# Designing a minibinder against a DUF5986 family protein

A tryptophan on a loop, closing a run of arginine, asparagine, lysine and isoleucine, was the landmark of this site. It belonged to our target, a DUF5986 family protein, and facing it was a helical minibinder of 71 residues. All structures and binding effects here were predicted from computer-built interfaces, and none was measured.

The target sequence: MKIDDNSMRDLVGAFTRSIKGDLEQNSIENDFVTANGEALYSWNYIFGSISKSAISNGLRYIVVNRNKIWKFVAVLSEDEEELVLFFKEKNLRNITSKFEGRPFHYLSCLLIKNAYLNGQEVVHQSTLFDSFDIDKKKEIYEKRTYEAQKMLKEDFDKIKTIYVCSKEEISGNVVSVTMNLFNERGEVVSQEDITKYMTLDYENTSAMNNANDKTPTIPKLKSEFNRDKEKPSIPREKRREKRENE

The starting binder: SLEERIDEVYDKMEDMLDNPEKVSVKEAKEQIAETEALMEIAPLEDAGLLEEGLEVFVDVFEKYFGVPLEN

In silico complex, binder last:
């Protein structure tokens, strides 16, 4: 894939970051927050972090609206020919194991772009699509294509390949990250363990910040040093939720 | 009608996601079961969209409650 190591490190770091401390901090500092903040905060936080990481690495992201309750972020490669989706491994396994019964899940629709990979899968499984008549297969293909065009809009023609970045969680902690490539039918073409891109600790932050000198401030700044100097009258976290979005 | 029932399921999930403090584990599990049952009888296009919404619902409330919500 065409996204470089540094960009992938930032994207995977954003995707896999623990938000437990951020949720607790936000609740304490924003007692006046709306009722729905905590339940949806993890997805909004994760996609917000992914989009910021994409921008900081010179990459575009897209926001896809599927229905009333689901919107997601996907990241384009620099040449805009590759799109990276972000999934929990549990959800990815569920949809790919039932792929023929789920022809209109957004992953199923987007994988139309991967049709050139048909025949390159590691294990080919017989599908119930083989039992559909030709007219039904055509109808499903046309509807999947339409949905992909609605999601990707002006980027539809440029995107050649869909990648799926998945994370495995055990007890709320991310233990592995995989970059998956599927064919149009959701069959695996390749899987790469990219757990090495997870942001670990201070040493990774220090190496990244040598050019910019911001290493020691990120984890400690919220708790110790800049509260009073930065904004004498307005707490930063309250401003972050309301005023930054204005 | 089936369309009305689909709209009601989306409205219920959206309301529960907007007001999580009012949702019990039992209520969340009942909503999951209702949505899954609807997915089995809905047209394939609607079933796909319902599953996308259900994935979000389960992910959010499993984190909110700190317990699995799977059957």
């Amino acid at each position: 894939m065409k996204i470089d190591d540094n960009s992938m490190r930032d994207l995977v770091g954003a995707f896999t970051r623990s938000i437990k401390g951020d949720l607790e901090q936000n609740s304490i500092e924003n007692d006046f927050v709306t009722a729905n903040g905590e339940a949806l905060y993890s997805w909004n936080y994760i996609f917000g972090s992914i989009s910021k990481s994409a921008i900081s690495n010179g990459l575009r992201y897209i926001v896809v609206n599927r229905n009333k309750i689901w919107k997601f972020v996907a990241v384009l490669s620099e040449d805009e020919e590759e799109l990276v989706l972000f999934f929990k491994e549990k959800n990815l396994r569920n949809i790919t194991s039932k792929f023929e019964g789920r022809p209109f899940h957004y992953l199923s629709c987007l994988l139309i772009k991967n049709a050139y990979l048909n025949g390159q899968e590691v294990v080919h499984q017989s599908t119930l699509f083989d039992s559909f008549d030709i007219d039904k297969k055509k109808e499903i293909y046309e509807k999947r294509t339409y949905e992909a065009q609605k999601m990707l809009k002006e980027d539809f023609d440029k995107i050649k390949t869909i990648y799926v970045c998945s994370k495995e969680e055990i007890s709320g902690n991310v233990v592995s990250v995989t970059m998956n490539l599927f064919n149009e039918r959701g069959e695996v073409v390749s899987q790469e363990d990219i757990t090495k891109y997870m942001t670990l600790d201070y040493e990774n932050t220090s190496a990244m910040n040598n050019a910019n000198d911001k290493t020691p401030t990120i984890p400690k700044l919220k708790s110790e040093f800049n509260r009073d100097k930065e904004k004498p009258s307005i707490p930063r976290e309250k401003r972050r939720e309301k005023r930054e979005n204005e | 009608s089936l369309e009305e029932r689909i709209d009601e399921v989306y409205d219920k999930m959206e309301d529960m996601l907007d007001n999580p403090e009012k949702v019990s584990v039992k209520e969340a599990k009942e909503q999951i079961a209702e949505t899954e049952a609807l997915m089995e009888i809905a047209p394939l296009e609607d079933a796909g969209l319902l599953e996308e919404g259900l994935e979000v619902f389960v992910d959010v409330f499993e984190k909110y409650f700190g317990v699995p919500l799977e059957n």

At the outset, the binder's first helix lay against the target's Asn67, Lys68 and Ile69. Its third helix ran past that tryptophan, Trp70, and offered acidic side chains to the target's Arg66, Lys88, Lys90, Arg102 and Lys143. Each mutant was made from the best design so far and compared with it.

## 1. Glutamate 21 to aspartate

The predicted affinity conferred by glutamate 21 to aspartate roughly equalled that of the starting design. Neither acid, on a binder loop, made steady contact with the target. A few contacts changed elsewhere, and the substitution was not kept.

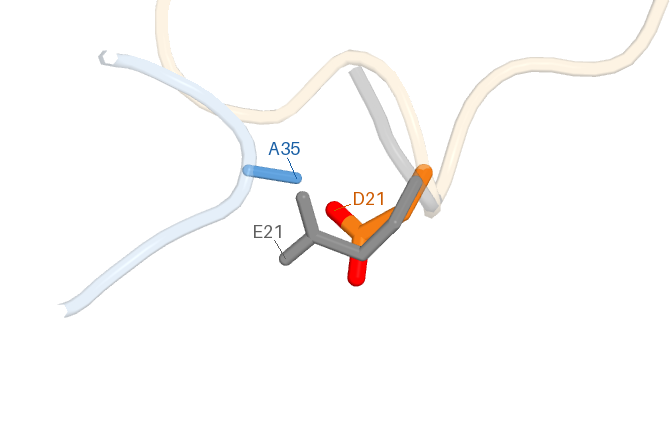
Glutamate 21 to aspartate, with the old side chain in gray, the new one in orange and the target's Ala35 in blue. These views use one predicted model apiece and draw its polar contacts as dashes; the description keeps to bonds found in a majority of the models.

## 2. Glycine 48 to aspartate

When introduced into this binder, glycine 48 to aspartate severely impaired predicted binding. The glycine, in helix 3, had just grazed the target's Phe104 and His105, and the mutant could not be placed reliably. Probably there was too little room for a charged side chain beside those rings.

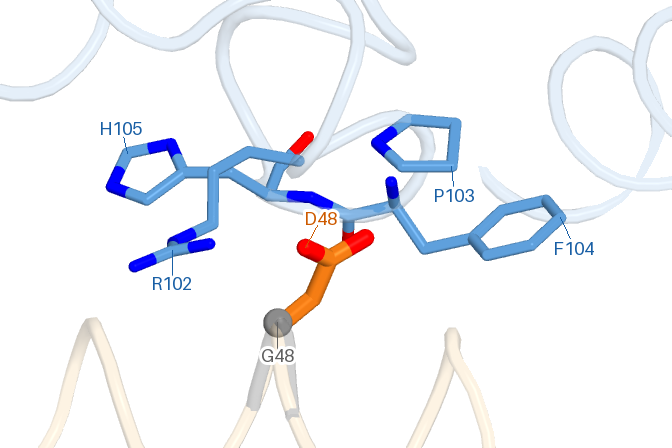
Glycine 48 to aspartate, laid onto the earlier pose, with the target's Arg102, Pro103, Phe104 and His105.

## 3. Glutamate 14 to lysine

The binder with glutamate 14 to lysine was predicted to outbind the starting design, and became the best design so far. The glutamate, in helix 1, had rested against the target's Lys68 and Ile69, which the lysine only brushed. Elsewhere, binder Val56 gained packing against target Ile69, while binder Glu51 lost its hydrogen bond to target Asn94. These contacts did not clearly explain the gain.

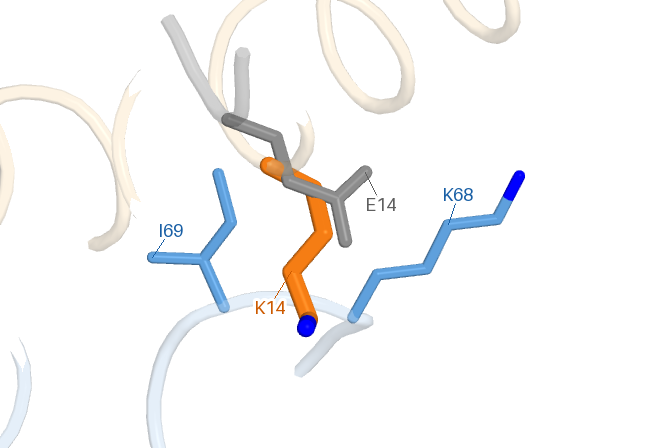
Glutamate 14 to lysine, with the target's Lys68 and Ile69.

## 4. Aspartate 18 to glycine

When aspartate 18 to glycine was introduced into the best design so far, modelled binding held steady. This helix 1 position lost its contact with the target's Leu40 and the binder shifted, so that contact seemed dispensable. The aspartate stayed.

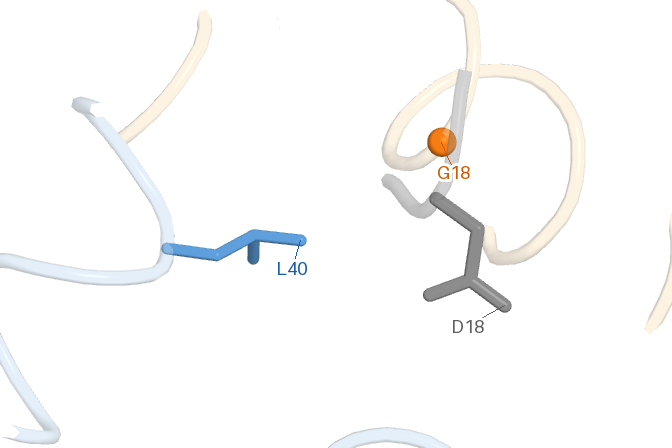
Aspartate 18 to glycine, with the target's Leu40.

## 5. Tyrosine 10 to glutamate

With tyrosine 10 to glutamate in place, predicted binding fell. The tyrosine, in helix 1, had leaned on the target's Asn67, whereas the glutamate only skimmed Asn67, Lys68 and Ile69. You might expect an acid to pair with that lysine, but no salt bridge formed to offset the lost packing.

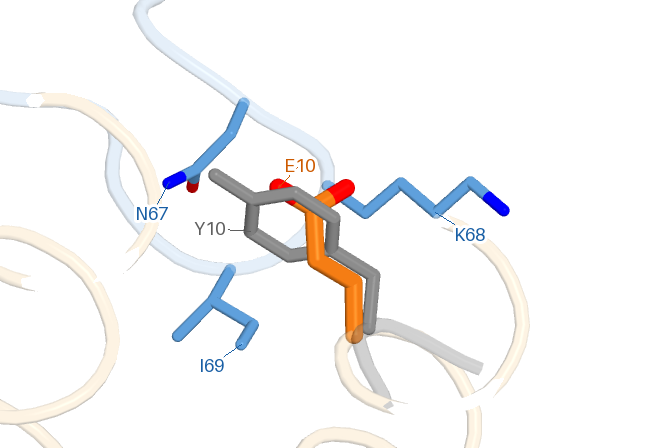
Tyrosine 10 to glutamate, with the target's Asn67, Lys68 and Ile69.

## 6. Glutamate 45 to tyrosine

With glutamate 45 to tyrosine in place, the modelled binder appeared to underperform the best design so far. From helix 3, the glutamate had touched the target's Phe104 and formed a salt bridge with its Lys143. The tyrosine kept Phe104 and reached target Glu147, but that packing apparently could not replace the charge pair.

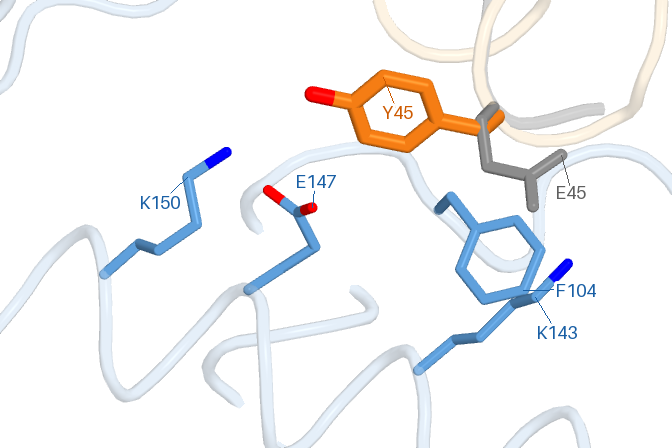
Glutamate 45 to tyrosine, with the target's Phe104, Lys143, Glu147 and Lys150.

## 7. Aspartate 59 to phenylalanine and valine 67 to isoleucine

The computed affinity conferred by aspartate 59 to phenylalanine and valine 67 to isoleucine trailed far behind that of the best design so far. Binder Asp59, in helix 3, had made a hydrogen bond to target Trp43 and a salt bridge to target Lys88, while binder Val67, on a loop, had no lasting contact. No dependable complex emerged. Losing the acid was the likelier cause, though this pair could not establish that.

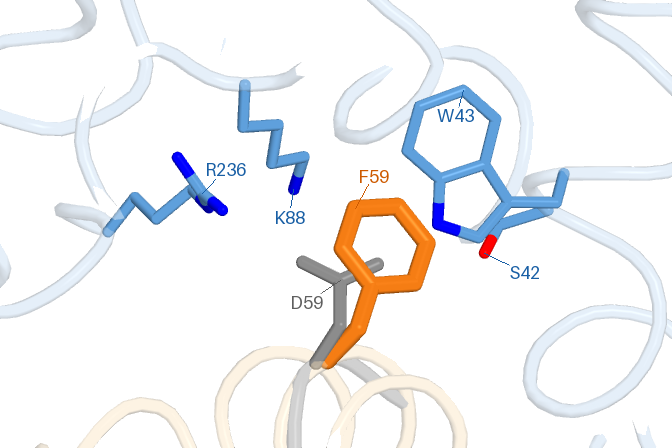
Aspartate 59 to phenylalanine, laid onto the earlier pose, with the target's Ser42, Trp43 and Lys88.

## 8. Glutamate 52 to tyrosine

Introduced into this binder, glutamate 52 to tyrosine greatly impaired predicted binding. Midway along helix 3, the glutamate had paired with the target's Arg66 and accepted a hydrogen bond from the backbone of its Tyr106. With tyrosine, the binder's placement became uncertain, presumably because a bulky, neutral ring could not do both jobs.

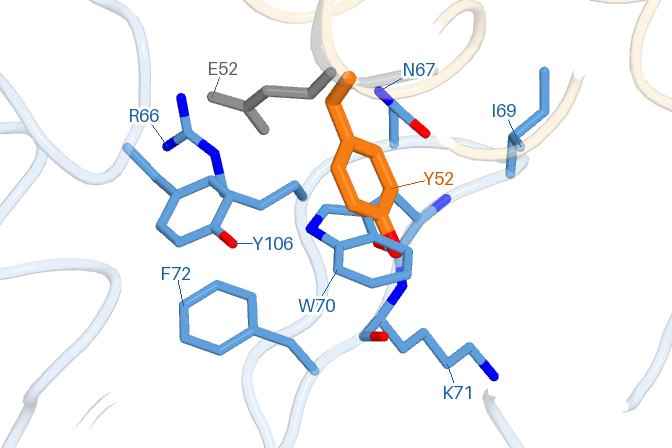
Glutamate 52 to tyrosine, laid onto the earlier pose, with the target's Arg66, Trp70 and Tyr106.

## 9. Aspartate 59 to tyrosine

The binder with aspartate 59 to tyrosine was predicted to underperform the best design so far by a wide margin. This time the acid facing the target's Trp43 and Lys88 was replaced alone, and again no convincing arrangement emerged. Both aromatic substitutions suggested that this spot suited a small, negatively charged side chain.

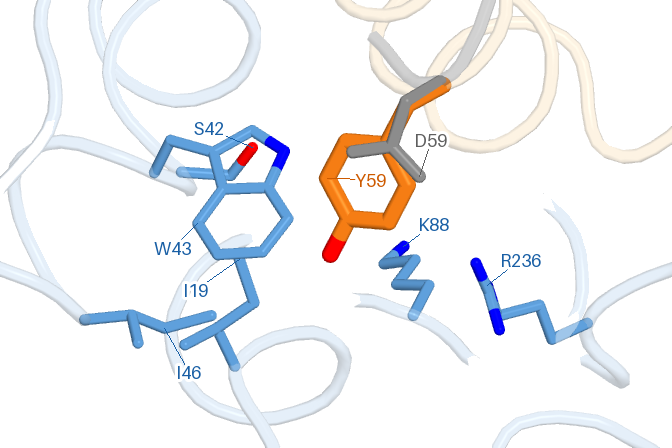
Aspartate 59 to tyrosine, laid onto the earlier pose, with the target's Ser42, Trp43 and Lys88.

## 10. Valine 60 to phenylalanine

When valine 60 to phenylalanine was introduced, computed binding declined sharply. The valine, in helix 3, had nestled against the target's Ala39 and Leu40, but the phenylalanine only grazed Leu40. The binder moved, losing contacts with the target's Asn36 and Asn91, as though the ring were too large to fit.

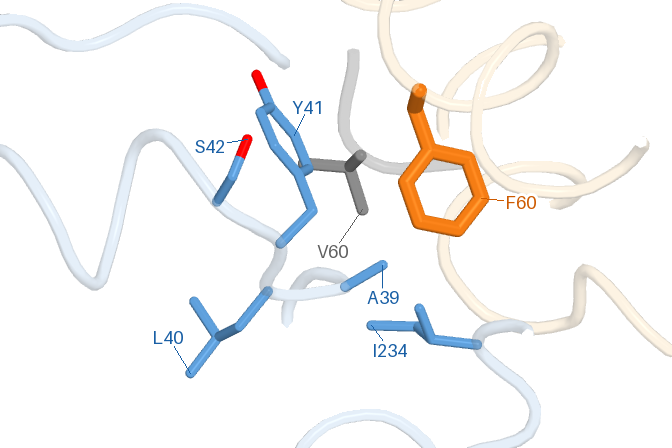
Valine 60 to phenylalanine, with the target's Ala39, Leu40, Tyr41 and Ser42.

## 11. Valine 60 to threonine and lysine 63 to glutamate

With valine 60 to threonine and lysine 63 to glutamate in place, predicted binding rose, and both helix 3 substitutions were carried forward. The threonine traded valine's packing for a light touch on target Leu40. Binder Lys63 had sat near the similarly charged target Lys88, whereas the glutamate hydrogen-bonded to target Ser42. Hydrogen bonds to the target's Asn91 and Asn94 also returned. Relief of repulsion was a plausible reason, but neither substitution was tested alone.

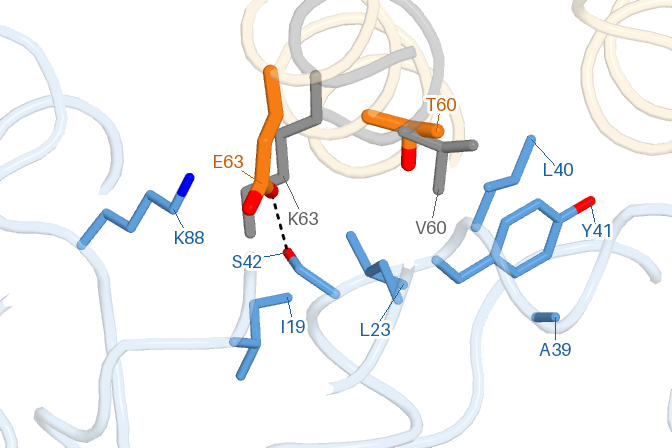
Valine 60 to threonine and lysine 63 to glutamate, with the target's Ala39, Leu40, Ser42 and Lys88.

## 12. Threonine 35 to valine and glutamate 63 to alanine

With threonine 35 to valine and glutamate 63 to alanine in place, the modelled binder appeared to match the best design so far. Position 35, in helix 2, had no stable target contact either way. The alanine gave up the hydrogen bond to target Ser42, and the binder shifted. That hinted that the bond mattered little once the lysine was gone. Neither substitution was kept.

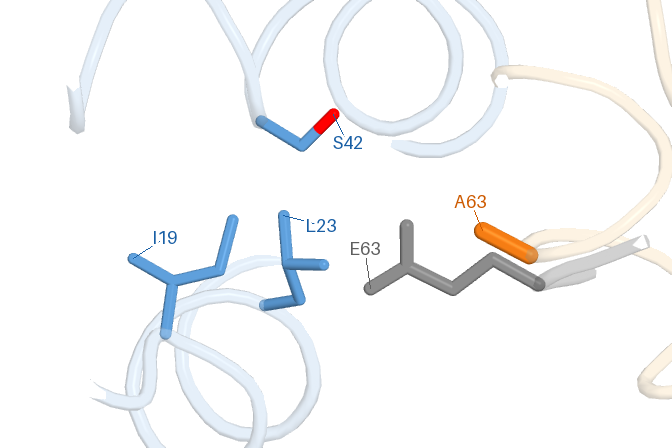
Glutamate 63 to alanine, with the target's Ile19, Leu23 and Ser42.

## 13. Leucine 44 to alanine and glutamate 62 to arginine

The predicted affinity conferred by leucine 44 to alanine and glutamate 62 to arginine trailed that of the best design so far. Early in helix 3, the leucine had covered the target's Pro103 and Phe104, while alanine reached only Phe104. Near the far end, arginine replaced a salt bridge to target Lys90 with a like charge. The binder shifted, and either substitution could have been responsible.

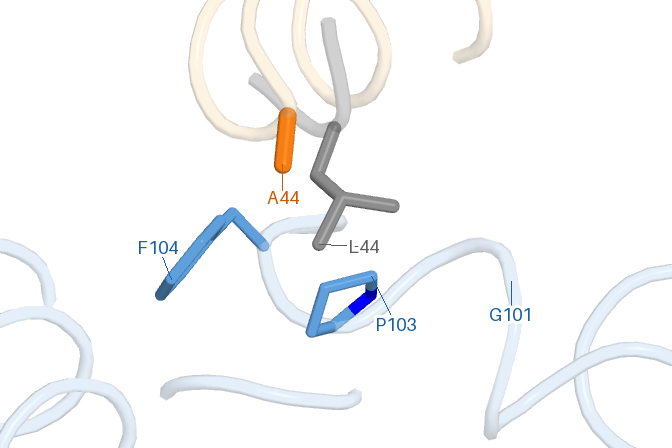
Leucine 44 to alanine, with the target's Gly101, Pro103 and Phe104.

## 14. Glycine 53 to alanine

When introduced into this binder, glycine 53 to alanine had essentially no effect on computed binding. The helix 3 glycine had scarcely met the target's Asn67 and Ile69, and the added methyl group settled against Ile69. It seemed to fit without adding much, and was not retained.

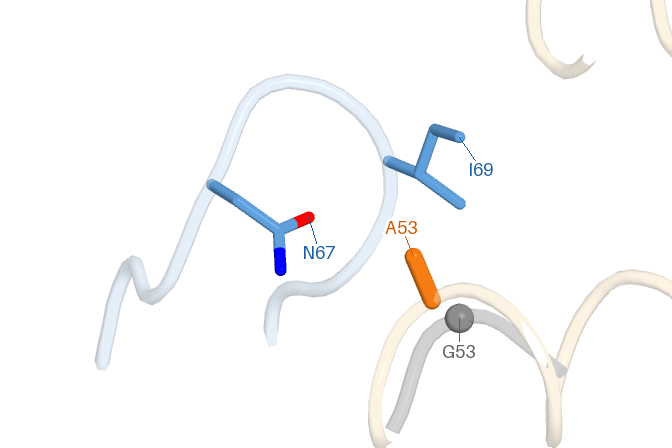
Glycine 53 to alanine, with the target's Asn67 and Ile69.

## 15. Aspartate 18 to asparagine

The binder with aspartate 18 to asparagine was predicted to match the best design so far. By now the aspartate only brushed the target's Asn36 and Gly37, and the asparagine found no steady partner. As with glycine, this position seemed tolerant, and the aspartate remained.

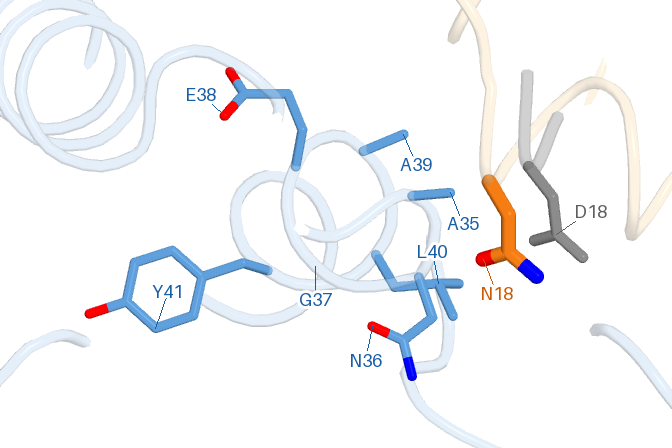
Aspartate 18 to asparagine, with the target's residues from Ala35 through Tyr41.

## 16. Glutamate 62 to arginine

When glutamate 62 to arginine was introduced alone, predicted binding declined. The salt bridge to target Lys90 disappeared, leaving a positive charge near both Lys88 and Lys90, which probably repelled it. This substitution could therefore account for the decline in mutant 13, leaving the value of binder Leu44 unresolved.

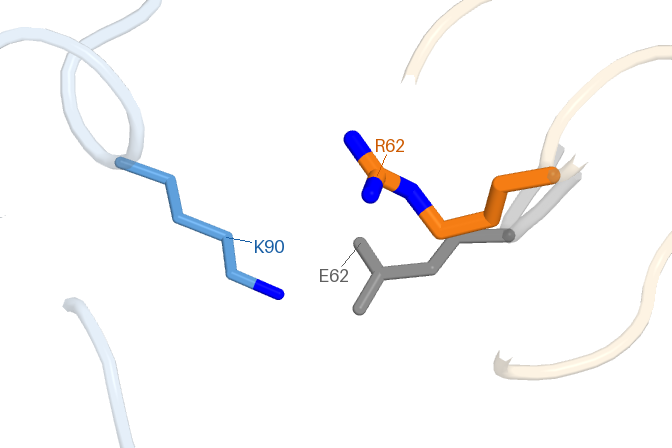
Glutamate 62 to arginine, with the target's Lys90.

## 17. Valine 58 to asparagine

With valine 58 to asparagine in place, modelled binding stayed level. Both side chains made only glancing contact from helix 3 to target Lys90, suggesting a rim position where polarity mattered little. The valine stayed.

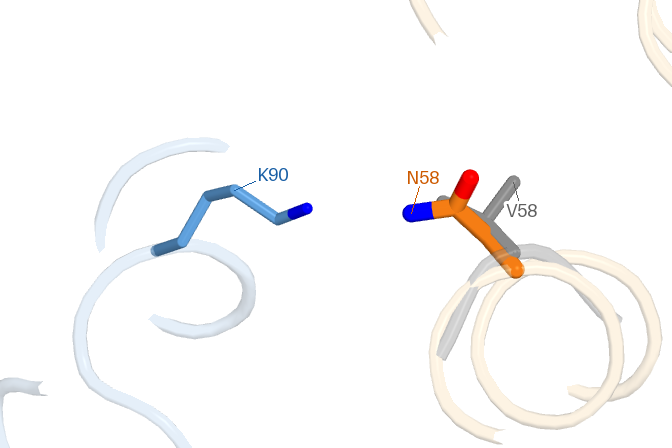
Valine 58 to asparagine, with the target's Lys90.

## 18. Valine 56 to leucine

With valine 56 to leucine in place, the modelled binder appeared to outbind the best design so far, and the substitution was kept. The helix 3 valine had lain against the target's Ile69 and Trp70. Leucine held both and also reached target Trp43, probably filling that hydrophobic patch more fully. Elsewhere, binder Asp7 and Tyr10 engaged target Lys68, and binder Glu55 settled against target His105.

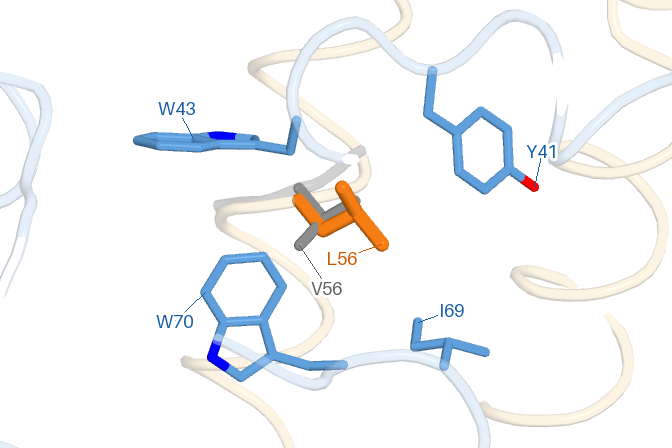
Valine 56 to leucine, with the target's Tyr41, Trp43, Ile69 and Trp70.

## What this target wanted from a binder

The best design overall was mutant 18, combining glutamate 14 to lysine, valine 56 to leucine, valine 60 to threonine and lysine 63 to glutamate. Its predicted binding was far better than the starting design's, and its interface was modelled with confidence.

The final binder: SLEERIDEVYDKMKDMLDNPEKVSVKEAKEQIAETEALMEIAPLEDAGLLEEGLELFVDTFEEYFGVPLEN

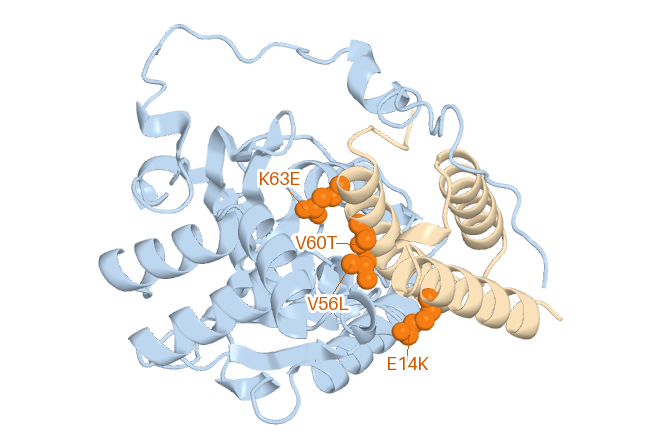
The whole final complex, with the target in pale blue, the binder in pale orange and side chains that differ from the start as orange spheres.

So what should we take away? The predictions favored an acidic face on helix 3. In the final complex, the binder's Glu45 paired with target Lys143, its Glu51 with target Arg102, its Glu52 with target Arg66, and its Asp59 and Glu62 with target Lys90. Asp59 also still touched target Lys88 and hydrogen-bonded to target Trp43 and Asn91.

Among those charges, the predictions favored well-fitted packing: leucine at binder position 56 against the target's two tryptophans and Ile69, and tyrosine at position 10 against the target's Asn67 and Lys68. They also favored glycine at position 48, a compact residue at 60 and, for unclear reasons, lysine at 14. Binder positions 18, 21, 53 and 58 tolerated the substitutions tried.

The predictions argued against aromatic rings at binder positions 45, 52, 59 and 60, against acids at 10 and 48, and against positive charge at 62, and probably 63, beside the target's Lys88 and Lys90.